The target is an HTH arsR-type domain-containing protein from Halobacteriales, and the sequence used may be only one domain of it. The site of interest spans several helices and the neighbouring strands and loops, with a mixture of nonpolar and charged side chains.

Target sequence: MSKSGYTRWNCSDPLTHETRASIYEFVERSPGAYLSEICSAVDVTLTTTRYHLDVLEDESRVTRVNVRGKRRYYPGYDDEVHLIAALDDEGTASVLATLAELDEASGGQLADELDRDASTISHHLARLERVGLVERERDGRRVVNRVDPDTRERIEDVSSS

Starting binder, a nanobody (VHH): EVQLVESGGGLVQPGGSLRLSCAASDYTLSKSRNGWYRQAPGKGREFVAAIFLLNFALYADSVKGRFTISRDNSKNTVYLQMNSLRAEDTAVYYCAAIGQQRPPKFYWGQGTQVTVSS

Folding the sequences together gives this model.
């Protein structure tokens, strides 16, 4: 703990330093962890866990992201966190993969291709559009979806396999 | 039983290169995120690199530009290409496969030693 890094905690307490390090290591090992998972893993109170996560977030060591209405914690790489969160969820990852292969598709085409409910696909597409990973365009009477060009570049190179 | 087997570690001079491999059995790596972590003597285990679905990759700041994670789905193997190695890269390197269940299930390899010394 540096002298400028002191918090309201007594920084001479080795257990406090070990606790924050353990929380950080768990988040690094398990990107996208929920608060309850972190609590259980490091065996400390909810209040203590939240405090240390706030410190880590202030230091840009972790980032908090809302996914399906729940807060998830990722190692601090803000620019890529929405892509990471989408790739950590099988539903949204499948939509991105299918769109990358088809170049563009309607929600109905995606539902058919993935053998999933149309409403589920619609919710995934809305989330992906909101964070800039998918673009929607009206083509006459229907809406077509495609992966954002910058996002496509970042995933397309690895899909050559 | 899920097993991860690392190989490719060794002794190398600063500036040298090594390629680590992690072969999985009873687990399909392409359906999960995979990662490399390392633990230097007297330190905690730290994140090195991860590869996600669609083979998107992330790196710790300390290794960006020098290390490359990749995955060969036909061999069910994840790799870490380490270039421009430095003394501070000396550590035991661990492969991990991380399932998408909640809570996530981690599968760890046994580790492979990398030593960078002149």
């Amino acid at each position: 703990m540096s002298k400028s890094g002191y918090t309201r905690w007594n920084c001479s307490d080795p257990l406090t330093h070990e606790t924050r390090a353990s929380i950080y290591e768990f988040v690094e090992r398990s990107p996208g962890a929920y608060l309850s998972e972190i609590c259980s893993a490091v065996d400390v109170t909810l209040t203590t866990t939240r405090y240390h996560l706030d410190v880590l977030e202030d230091e840009s060591r972790v980032t908090r992201v809302n996914v399906r209405g729940k807060r998830r914690y990722y190692p601090g790489y803000d620019d890529e966190v929405h892509l990471i969160a989408a790739l950590d969820d099988e539903g949204t990852a499948s939509v991105l993969a299918t769109l990358a292969e088809l170049d563009e598709a309607s929600g109905g085409q995606l539902a058919d291709e993935l053998d999933r409910d149309a409403s589920t696909i619609s919710h995934h597409l809305a989330r992906l559009e909101r964070v800039g990973l998918v673009e929607r365009e009206r083509d006459g009477r229907r809406v077509v979806n495609r992966v954002d060009p910058d996002t496509r570049e970042r995933i397309e190179d690895v899909s050559s396999s | 039983e899920v097993q991860l087997v690392e190989s490719g570690g060794g002794l190398v001079q600063p500036g040298g290169s090594l390629r680590l491999s992690c072969a999985a059995s009873d687990y399909t790596l392409s359906k999960s995120r995979n990662g490399w972590y390392r633990q230097a003597p007297g330190k905690g285990r730290e994140f090195v690199a991860a590869i996600f679905l669609l083979n998107f990759a992330l790196y710790a700041d300390s290794v960006k530009g020098r290390f490359t994670i990749s995955r060969d789905n036909s061999k069910n193997t994840v790799y870490l290409q380490m270039n421009s190695l430095r003394a501070e890269d000396t550590a035991v390197y661990y492969c991990a496969a991380i399932g998408q269940q909640r809570p996530p299930k981690f599968y760890w390899g046994q580790g492979t030693q990398v030593t960078v010394s002149s």

Target and binder are modelled together, so every structure and binding outcome below is a prediction, not a measurement. Residues are numbered sequentially along each chain, not by an antibody scheme. Each variant is built from and compared with the current lead, initially the starting nanobody, which has no reliable pose on the target.

## Variant 1

The substitution p.Pro103Asp replaces a CDR3 proline that has no assignable contacts. Predicted affinity is essentially unchanged. The binder still lacks a dependable pose, and the starting design remains the current lead.

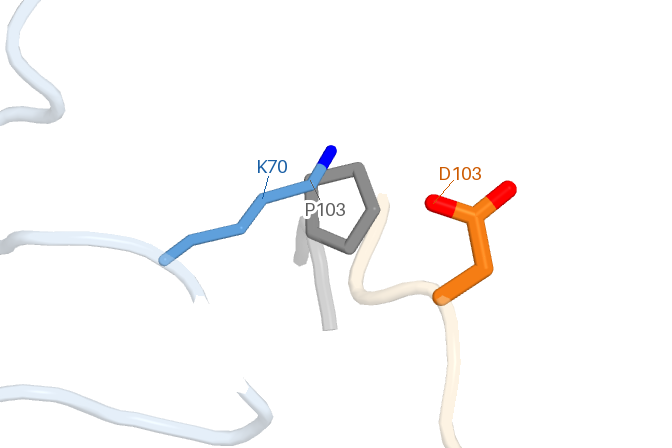
Binder p.Pro103Asp with target Lys70, the old binder overlaid on the new pose; in all close-ups the old side chain is gray, the new one orange and target residues blue. Each close-up shows one of several predicted models, with close polar atoms joined by dashes; only those that persist from model to model count as bonds in the text.

## Variant 2

In CDR2, p.Phe52Ile exchanges an aromatic ring, with no known partner, for a branched aliphatic group. The modelled interaction gets weaker. Neither design docks convincingly, so contacts cannot explain the loss.

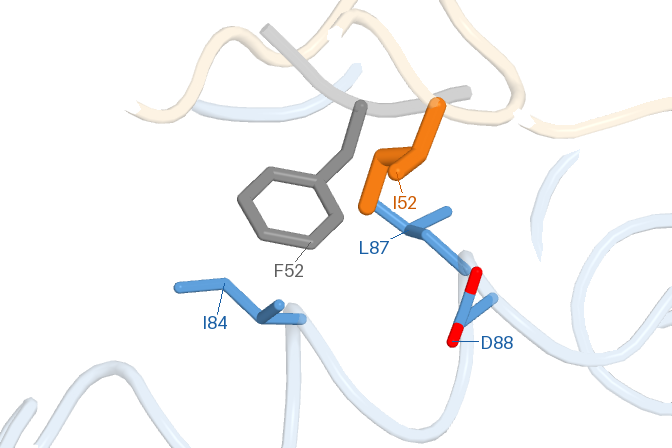
Binder p.Phe52Ile with target Ile84, Leu87 and Asp88.

## Variant 3

Two CDR2 leucines without defined contacts change through p.Leu54Phe and p.Leu58Pro. Predicted affinity decreases, and the pose stays uncertain. Proline might strain the backbone, but its effect cannot be separated from that of the phenylalanine.

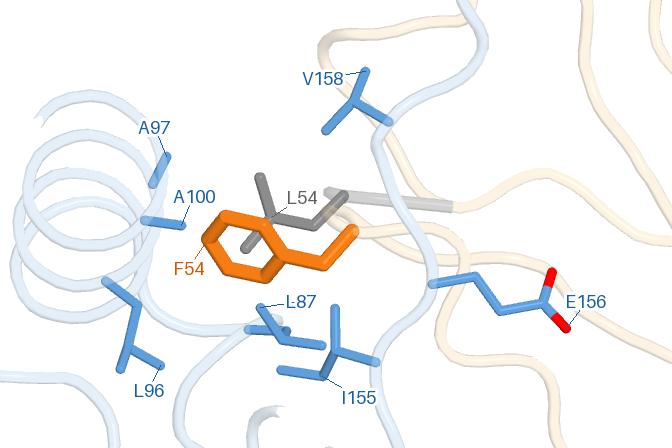
Binder p.Leu54Phe with target residues including Leu87, Ala97 and Ile155.

## Variant 4

The pair p.Leu53Tyr and p.Asn55Gly alters two more CDR2 residues whose partners are unknown. The result is a weaker modelled interaction. No clear pose emerges to show which substitution is responsible.

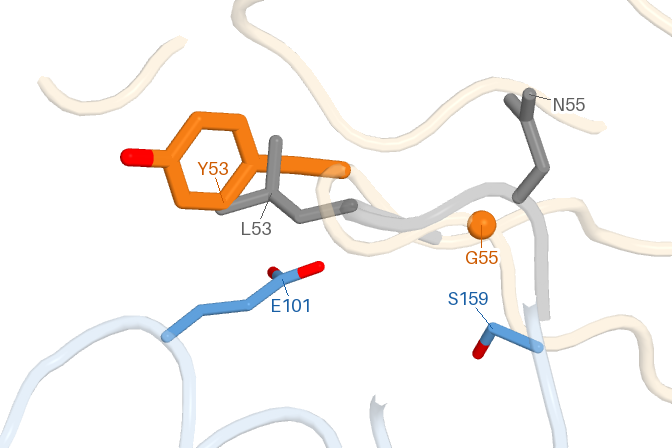
Binder p.Leu53Tyr and p.Asn55Gly with target Glu101 and Ser159, the old binder overlaid on the new pose.

## Variant 5

Tyrosines enter CDR1 and CDR2 through p.Arg33Tyr and p.Leu58Tyr, replacing residues with no established contacts. Predicted affinity decreases. Placement remains unreliable, leaving the cause unresolved and the starting design still in place.

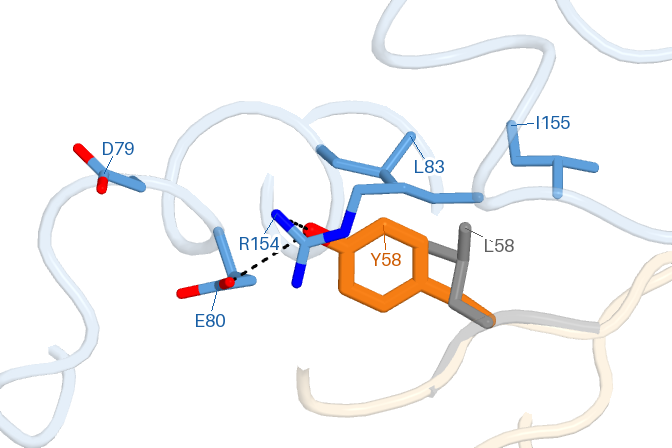
Binder p.Leu58Tyr with target residues including Glu80, Leu83 and Ile155, the old binder overlaid on the new pose.

## Variant 6

This variant combines p.Leu53Tyr with p.Leu58Tyr, again at CDR2 leucines without assigned partners. Predicted affinity increases, and it becomes the current lead.

A credible pose now appears. Binder Tyr53 rests against target Leu87 and Ala93, while binder Tyr58 meets target Tyr77 and Ile84. The broad rings plausibly cover these nonpolar surfaces better than leucine does. Each substitution fared worse in another pairing and neither is tested alone, so the gain belongs to the pair.

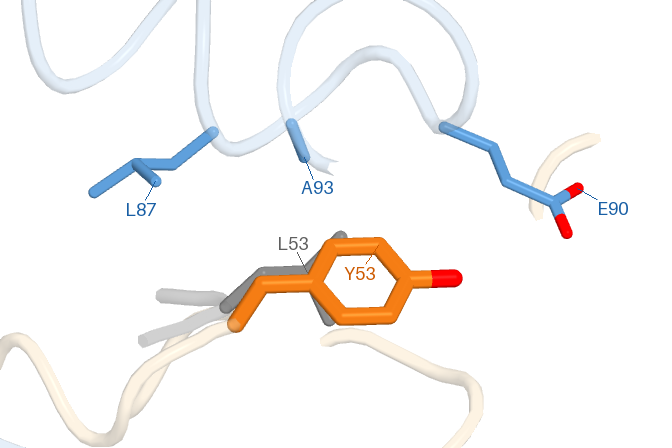
Binder p.Leu53Tyr with target Leu87, Glu90 and Ala93.

## Variant 7

The substitution p.Phe52Leu shrinks a CDR2 side chain that lies against target Ile84. The modelled interaction gets weaker, and the binder loses its defined pose. In this sequence context, the ring may help to hold that arrangement, so Phe52 is retained.

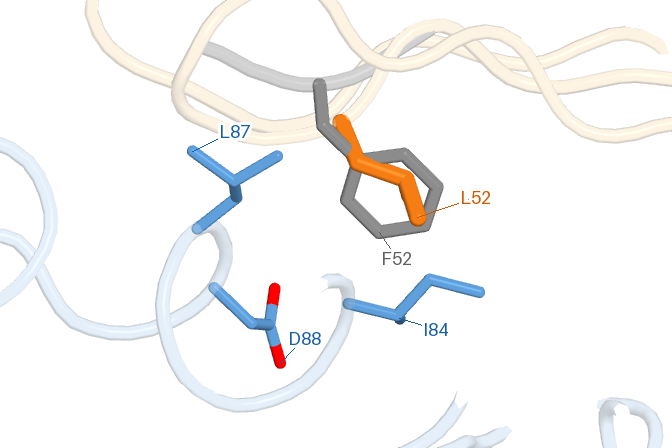
Binder p.Phe52Leu with target Ile84, Leu87 and Asp88, the variant overlaid on the earlier pose.

## Variant 8

In CDR3, p.Arg102Trp replaces an arginine that hydrogen-bonds to the backbone of target Gly32, touches target Tyr34 and sits near the like charge of target Arg72. Predicted affinity stays about level, and the current lead is kept. The tryptophan lies against target Tyr34 and Glu37, so new packing and relief from repulsion may simply offset the lost hydrogen bond.

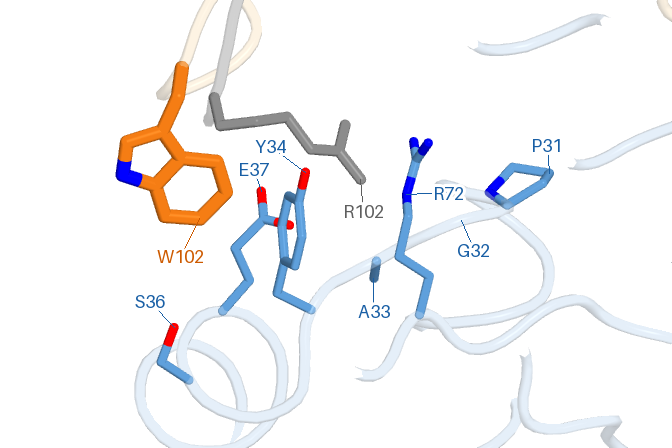
Binder p.Arg102Trp with target residues including Gly32, Tyr34, Glu37 and Arg72.

## Variant 9

Here p.Arg33Ser accompanies p.Tyr58Arg. Binder Arg33 lies against target Pro31, hydrogen-bonds to its backbone and forms a salt bridge with target Asp88; binder Tyr58 contacts target Tyr77 and Ile84. Predicted affinity decreases sharply, and no trustworthy pose remains. Serine is probably too short for the polar links, and arginine may suit the nonpolar patch poorly, but their shares are unknown.

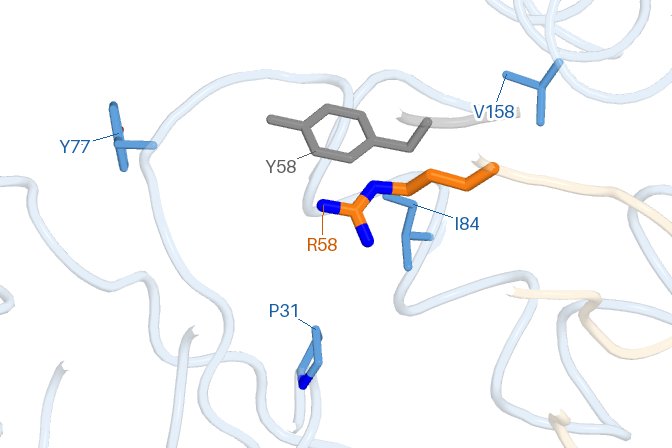
Binder p.Tyr58Arg with target Pro31, Tyr77, Ile84 and Val158.

## Variant 10

With p.Leu54Gly, CDR2 gives up a side chain nestled among target Leu87, Ala97 and Ile155. The modelled interaction gets weaker, and docking becomes uncertain. Glycine probably leaves this hydrophobic patch uncovered and may also loosen the loop.

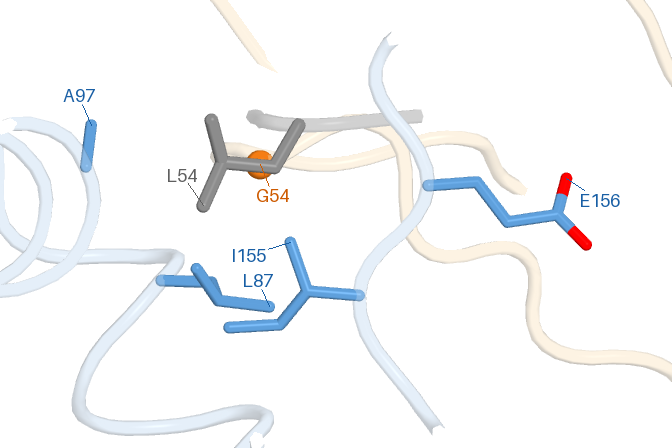
Binder p.Leu54Gly with target Leu87, Ala97, Ile155 and Glu156, the variant overlaid on the earlier pose.

## Variant 11

The substitution p.Arg102Gln puts a neutral amide in place of the arginine beside target Gly32, Tyr34 and Arg72. There is no appreciable change in predicted affinity, and the current lead stands. The glutamine makes no lasting target contact, suggesting that the arginine's favorable and unfavorable interactions roughly cancel.

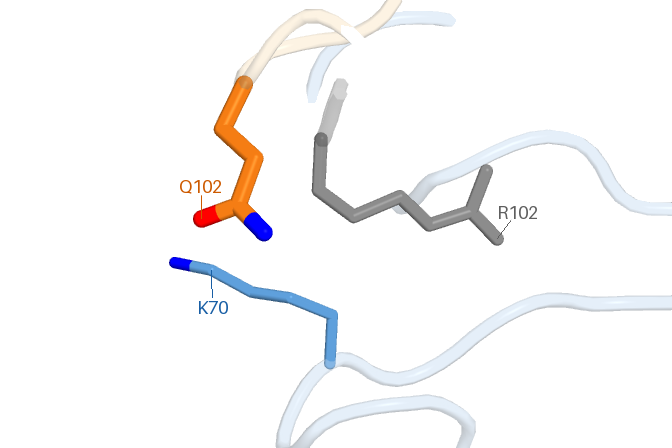
Binder p.Arg102Gln with target Lys70, the old binder overlaid on the new pose.

## Variant 12

The pair p.Arg33Phe and p.Leu54Asp replaces the arginine linking target Pro31 and Asp88 and the leucine touching target Leu87, Ala97 and Ile155. The modelled interaction gets much weaker, with no settled pose. Phenylalanine cannot form the salt bridge, and aspartate would bring charge into a nonpolar patch; either or both could be responsible.

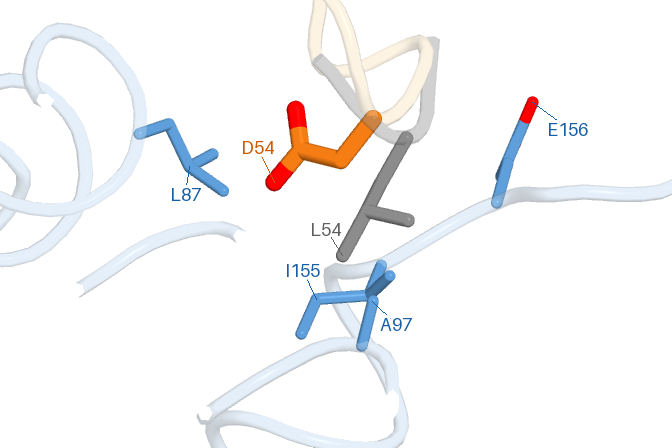
Binder p.Leu54Asp with target Leu87, Ala97, Ile155 and Glu156, the variant overlaid on the earlier pose.

## Variant 13

Together, p.Arg33Ala and p.Phe52Ile remove the arginine bound to target Pro31 and Asp88 and the ring against target Ile84. A large decrease in predicted affinity follows, and the pose is again indeterminate. Every variant lacking binder Arg33 has fared worse, which suggests that its polar links matter, although each carries a second substitution.

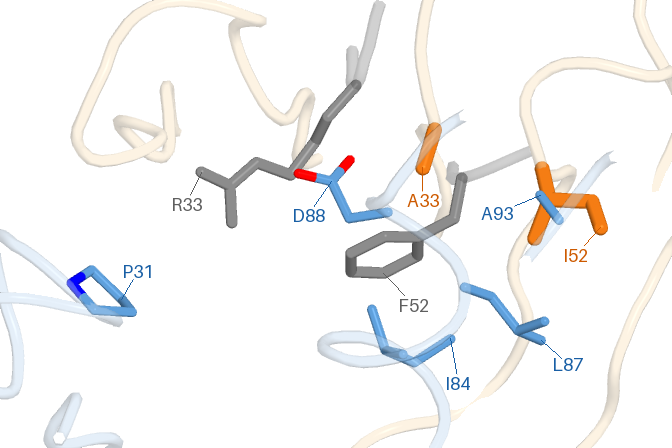
Binder p.Arg33Ala and p.Phe52Ile with target residues including Pro31, Ile84 and Asp88.

## Variant 14

Two aromatic residues change through p.Tyr58Glu and p.Phe106Ser. The tyrosine contacts target Tyr77 and Ile84, and the phenylalanine, in CDR3, touches target Ser30. Predicted affinity decreases steeply, and the binder cannot be placed reliably. A carboxylate beside target Ile84 is a plausible cause, though the serine may contribute.

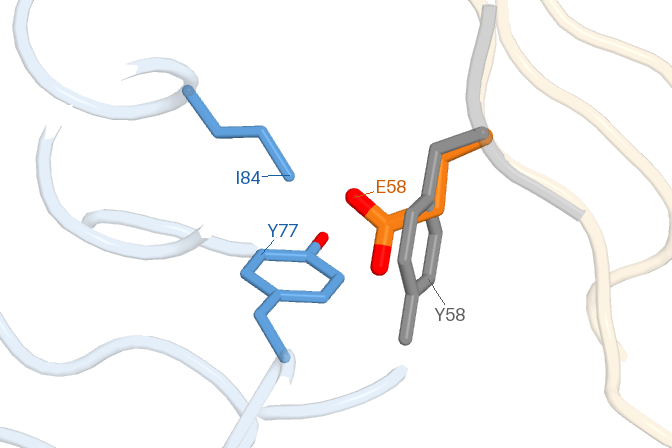
Binder p.Tyr58Glu with target Tyr77 and Ile84, the variant overlaid on the earlier pose.

## Variant 15

This variant pairs p.Phe52Leu with p.Phe106Gln, replacing the rings that touch target Ile84 and Ser30, respectively. The modelled interaction gets much stronger, and both substitutions pass into the current lead.

The pose shifts. Binder Leu52 now fits against target Ile84, Leu87 and Asp88, whereas binder Gln106 has no persistent partner. Binder Arg33 gains packing against target Asp88. The framework also engages target Arg29, through side-chain contact from binder Glu46 and a backbone-to-backbone hydrogen bond from binder Phe47. Binder Tyr58 leaves target Tyr77, and binder Arg102 moves away from target Tyr34 and Arg72.

Because p.Phe52Leu alone lowers predicted affinity, its value evidently depends on position 106. Replacing both rings may let the nanobody settle into an orientation that suits the leucine.

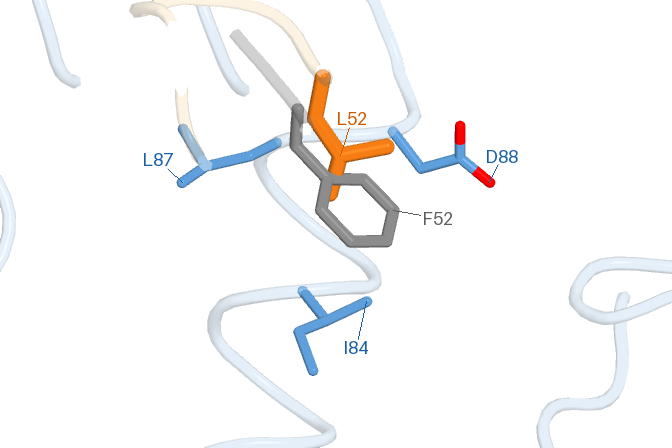
Binder p.Phe52Leu with target Ile84, Leu87 and Asp88.

## Variant 16

The substitution p.Arg102Asp reverses the charge of a residue that now sits near target Arg68. Predicted affinity increases greatly, making this variant the current lead.

Binder Asp102 forms a salt bridge with target Lys70, hydrogen-bonds to target Ser36 and lies against target Tyr34 and Lys70. More of CDR3 engages as well: the backbone of binder Gln100 hydrogen-bonds to target Tyr34, while binder Pro104 touches target Glu37 and binder Gln106 hydrogen-bonds to it. A carboxylate probably turns repulsion into attraction in this basic region. That fits the lack of gain from neutral tryptophan and glutamine, although those were tried before the pose shifted.

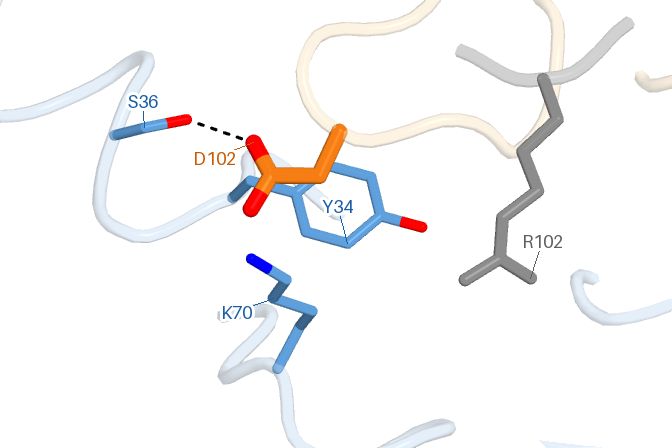
Binder p.Arg102Asp with target Tyr34, Ser36 and Lys70, the old binder overlaid on the new pose.

## Variant 17

In p.Gln106Ala, a methyl group replaces the side chain that hydrogen-bonds to target Glu37. The modelled interaction is about as strong as before, and the current lead keeps Gln106. Alanine has no consistent target contact, so the hydrogen bond appears to contribute little, perhaps because water can substitute for it.

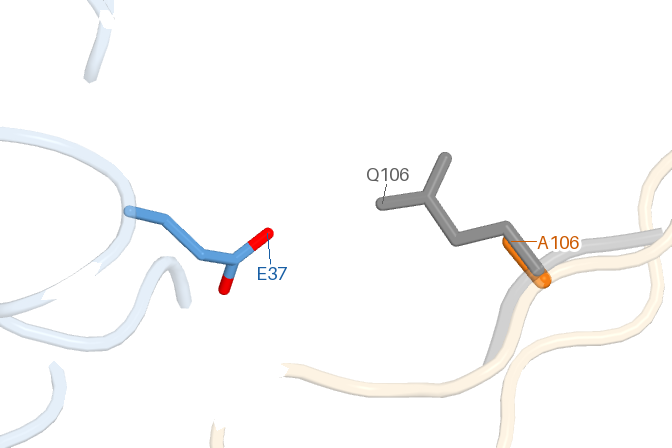
Binder p.Gln106Ala with target Glu37.

## Variant 18

Two positive charges arrive with p.Tyr53Lys and p.Gln100Arg. Binder Tyr53 shares a backbone hydrogen bond with target Leu87 and lies against target Leu87, Asp89, Glu90 and Ala93. Binder Gln100 hydrogen-bonds to target Tyr34 through its own backbone, and also to the backbone of target Glu90. Predicted affinity decreases markedly.

Binder Lys53 forms a salt bridge with target Glu90, but of the former contacts keeps only target Ala93. Binder Arg100 retains the bond to target Tyr34, swaps the backbone of target Glu90 for that of Pro31, and presses against target Asp88 and the like-charged Arg72. Binder Phe56 gains contact with target Ile84, but binder Leu52 leaves target Asp88, and the contacts of binder Glu46 and Phe47 with target Arg29 disappear. Lost packing and added repulsion probably outweigh the new salt bridge, though neither substitution is isolated.

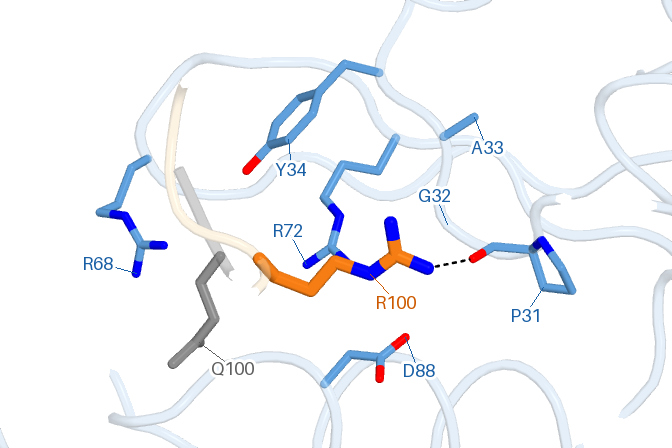
Binder p.Gln100Arg with target residues including Pro31, Tyr34, Arg72 and Asp88.

## Overall best design

Variant 16 is the best design, carrying p.Phe52Leu, p.Leu53Tyr, p.Leu58Tyr, p.Arg102Asp and p.Phe106Gln. Its predicted affinity is far above that of the starting nanobody, and its interface is modelled with confidence.

Final sequence: EVQLVESGGGLVQPGGSLRLSCAASDYTLSKSRNGWYRQAPGKGREFVAAILYLNFAYYADSVKGRFTISRDNSKNTVYLQMNSLRAEDTAVYYCAAIGQQDPPKQYWGQGTQVTVSS

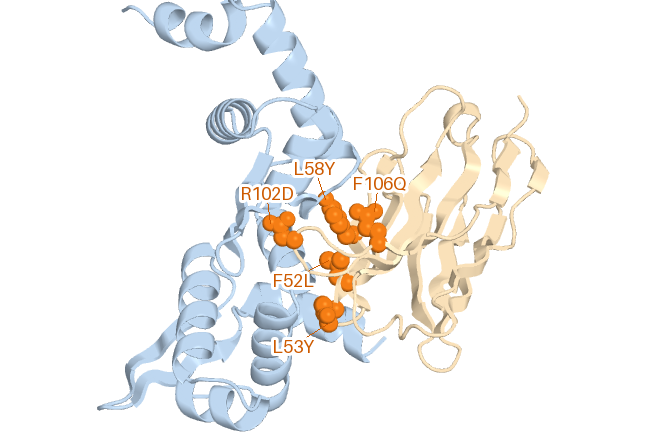
The final complex, with the target pale blue, the binder pale orange and side chains that differ from the start as orange spheres.

## What the predictions favor

The predictions favor a nonpolar CDR2 face against the target's helices. Binder Leu52, Tyr53 and Leu54 surround target Leu87, with Leu54 also reaching target Ala97 and Ile155. Binder Tyr58 covers target Pro31 and Ile84, and binder Phe56, never varied, touches target Leu83, Leu87 and Val158. Leucine at binder position 52 is favored only with Phe106 also replaced; glutamine and alanine serve about equally there.

Around this core, the models favor complementary charges: binder Arg33 against target Asp88, and a short acidic side chain at binder position 102 against target Lys70 and Ser36. Binder Gln100 and Pro104 support CDR3 at target Tyr34. Framework Gly44, Glu46 and Phe47 hold target Arg29 through backbone hydrogen bonds and a salt bridge, though their importance is untested.

The predictions argue against stripping the side chain from binder position 54 or keeping a positive charge at 102. On evidence from paired substitutions only, they also disfavor replacing binder Arg33, adding charge at binder positions 53, 54 or 58, and placing arginine at binder position 100, beside target Arg72.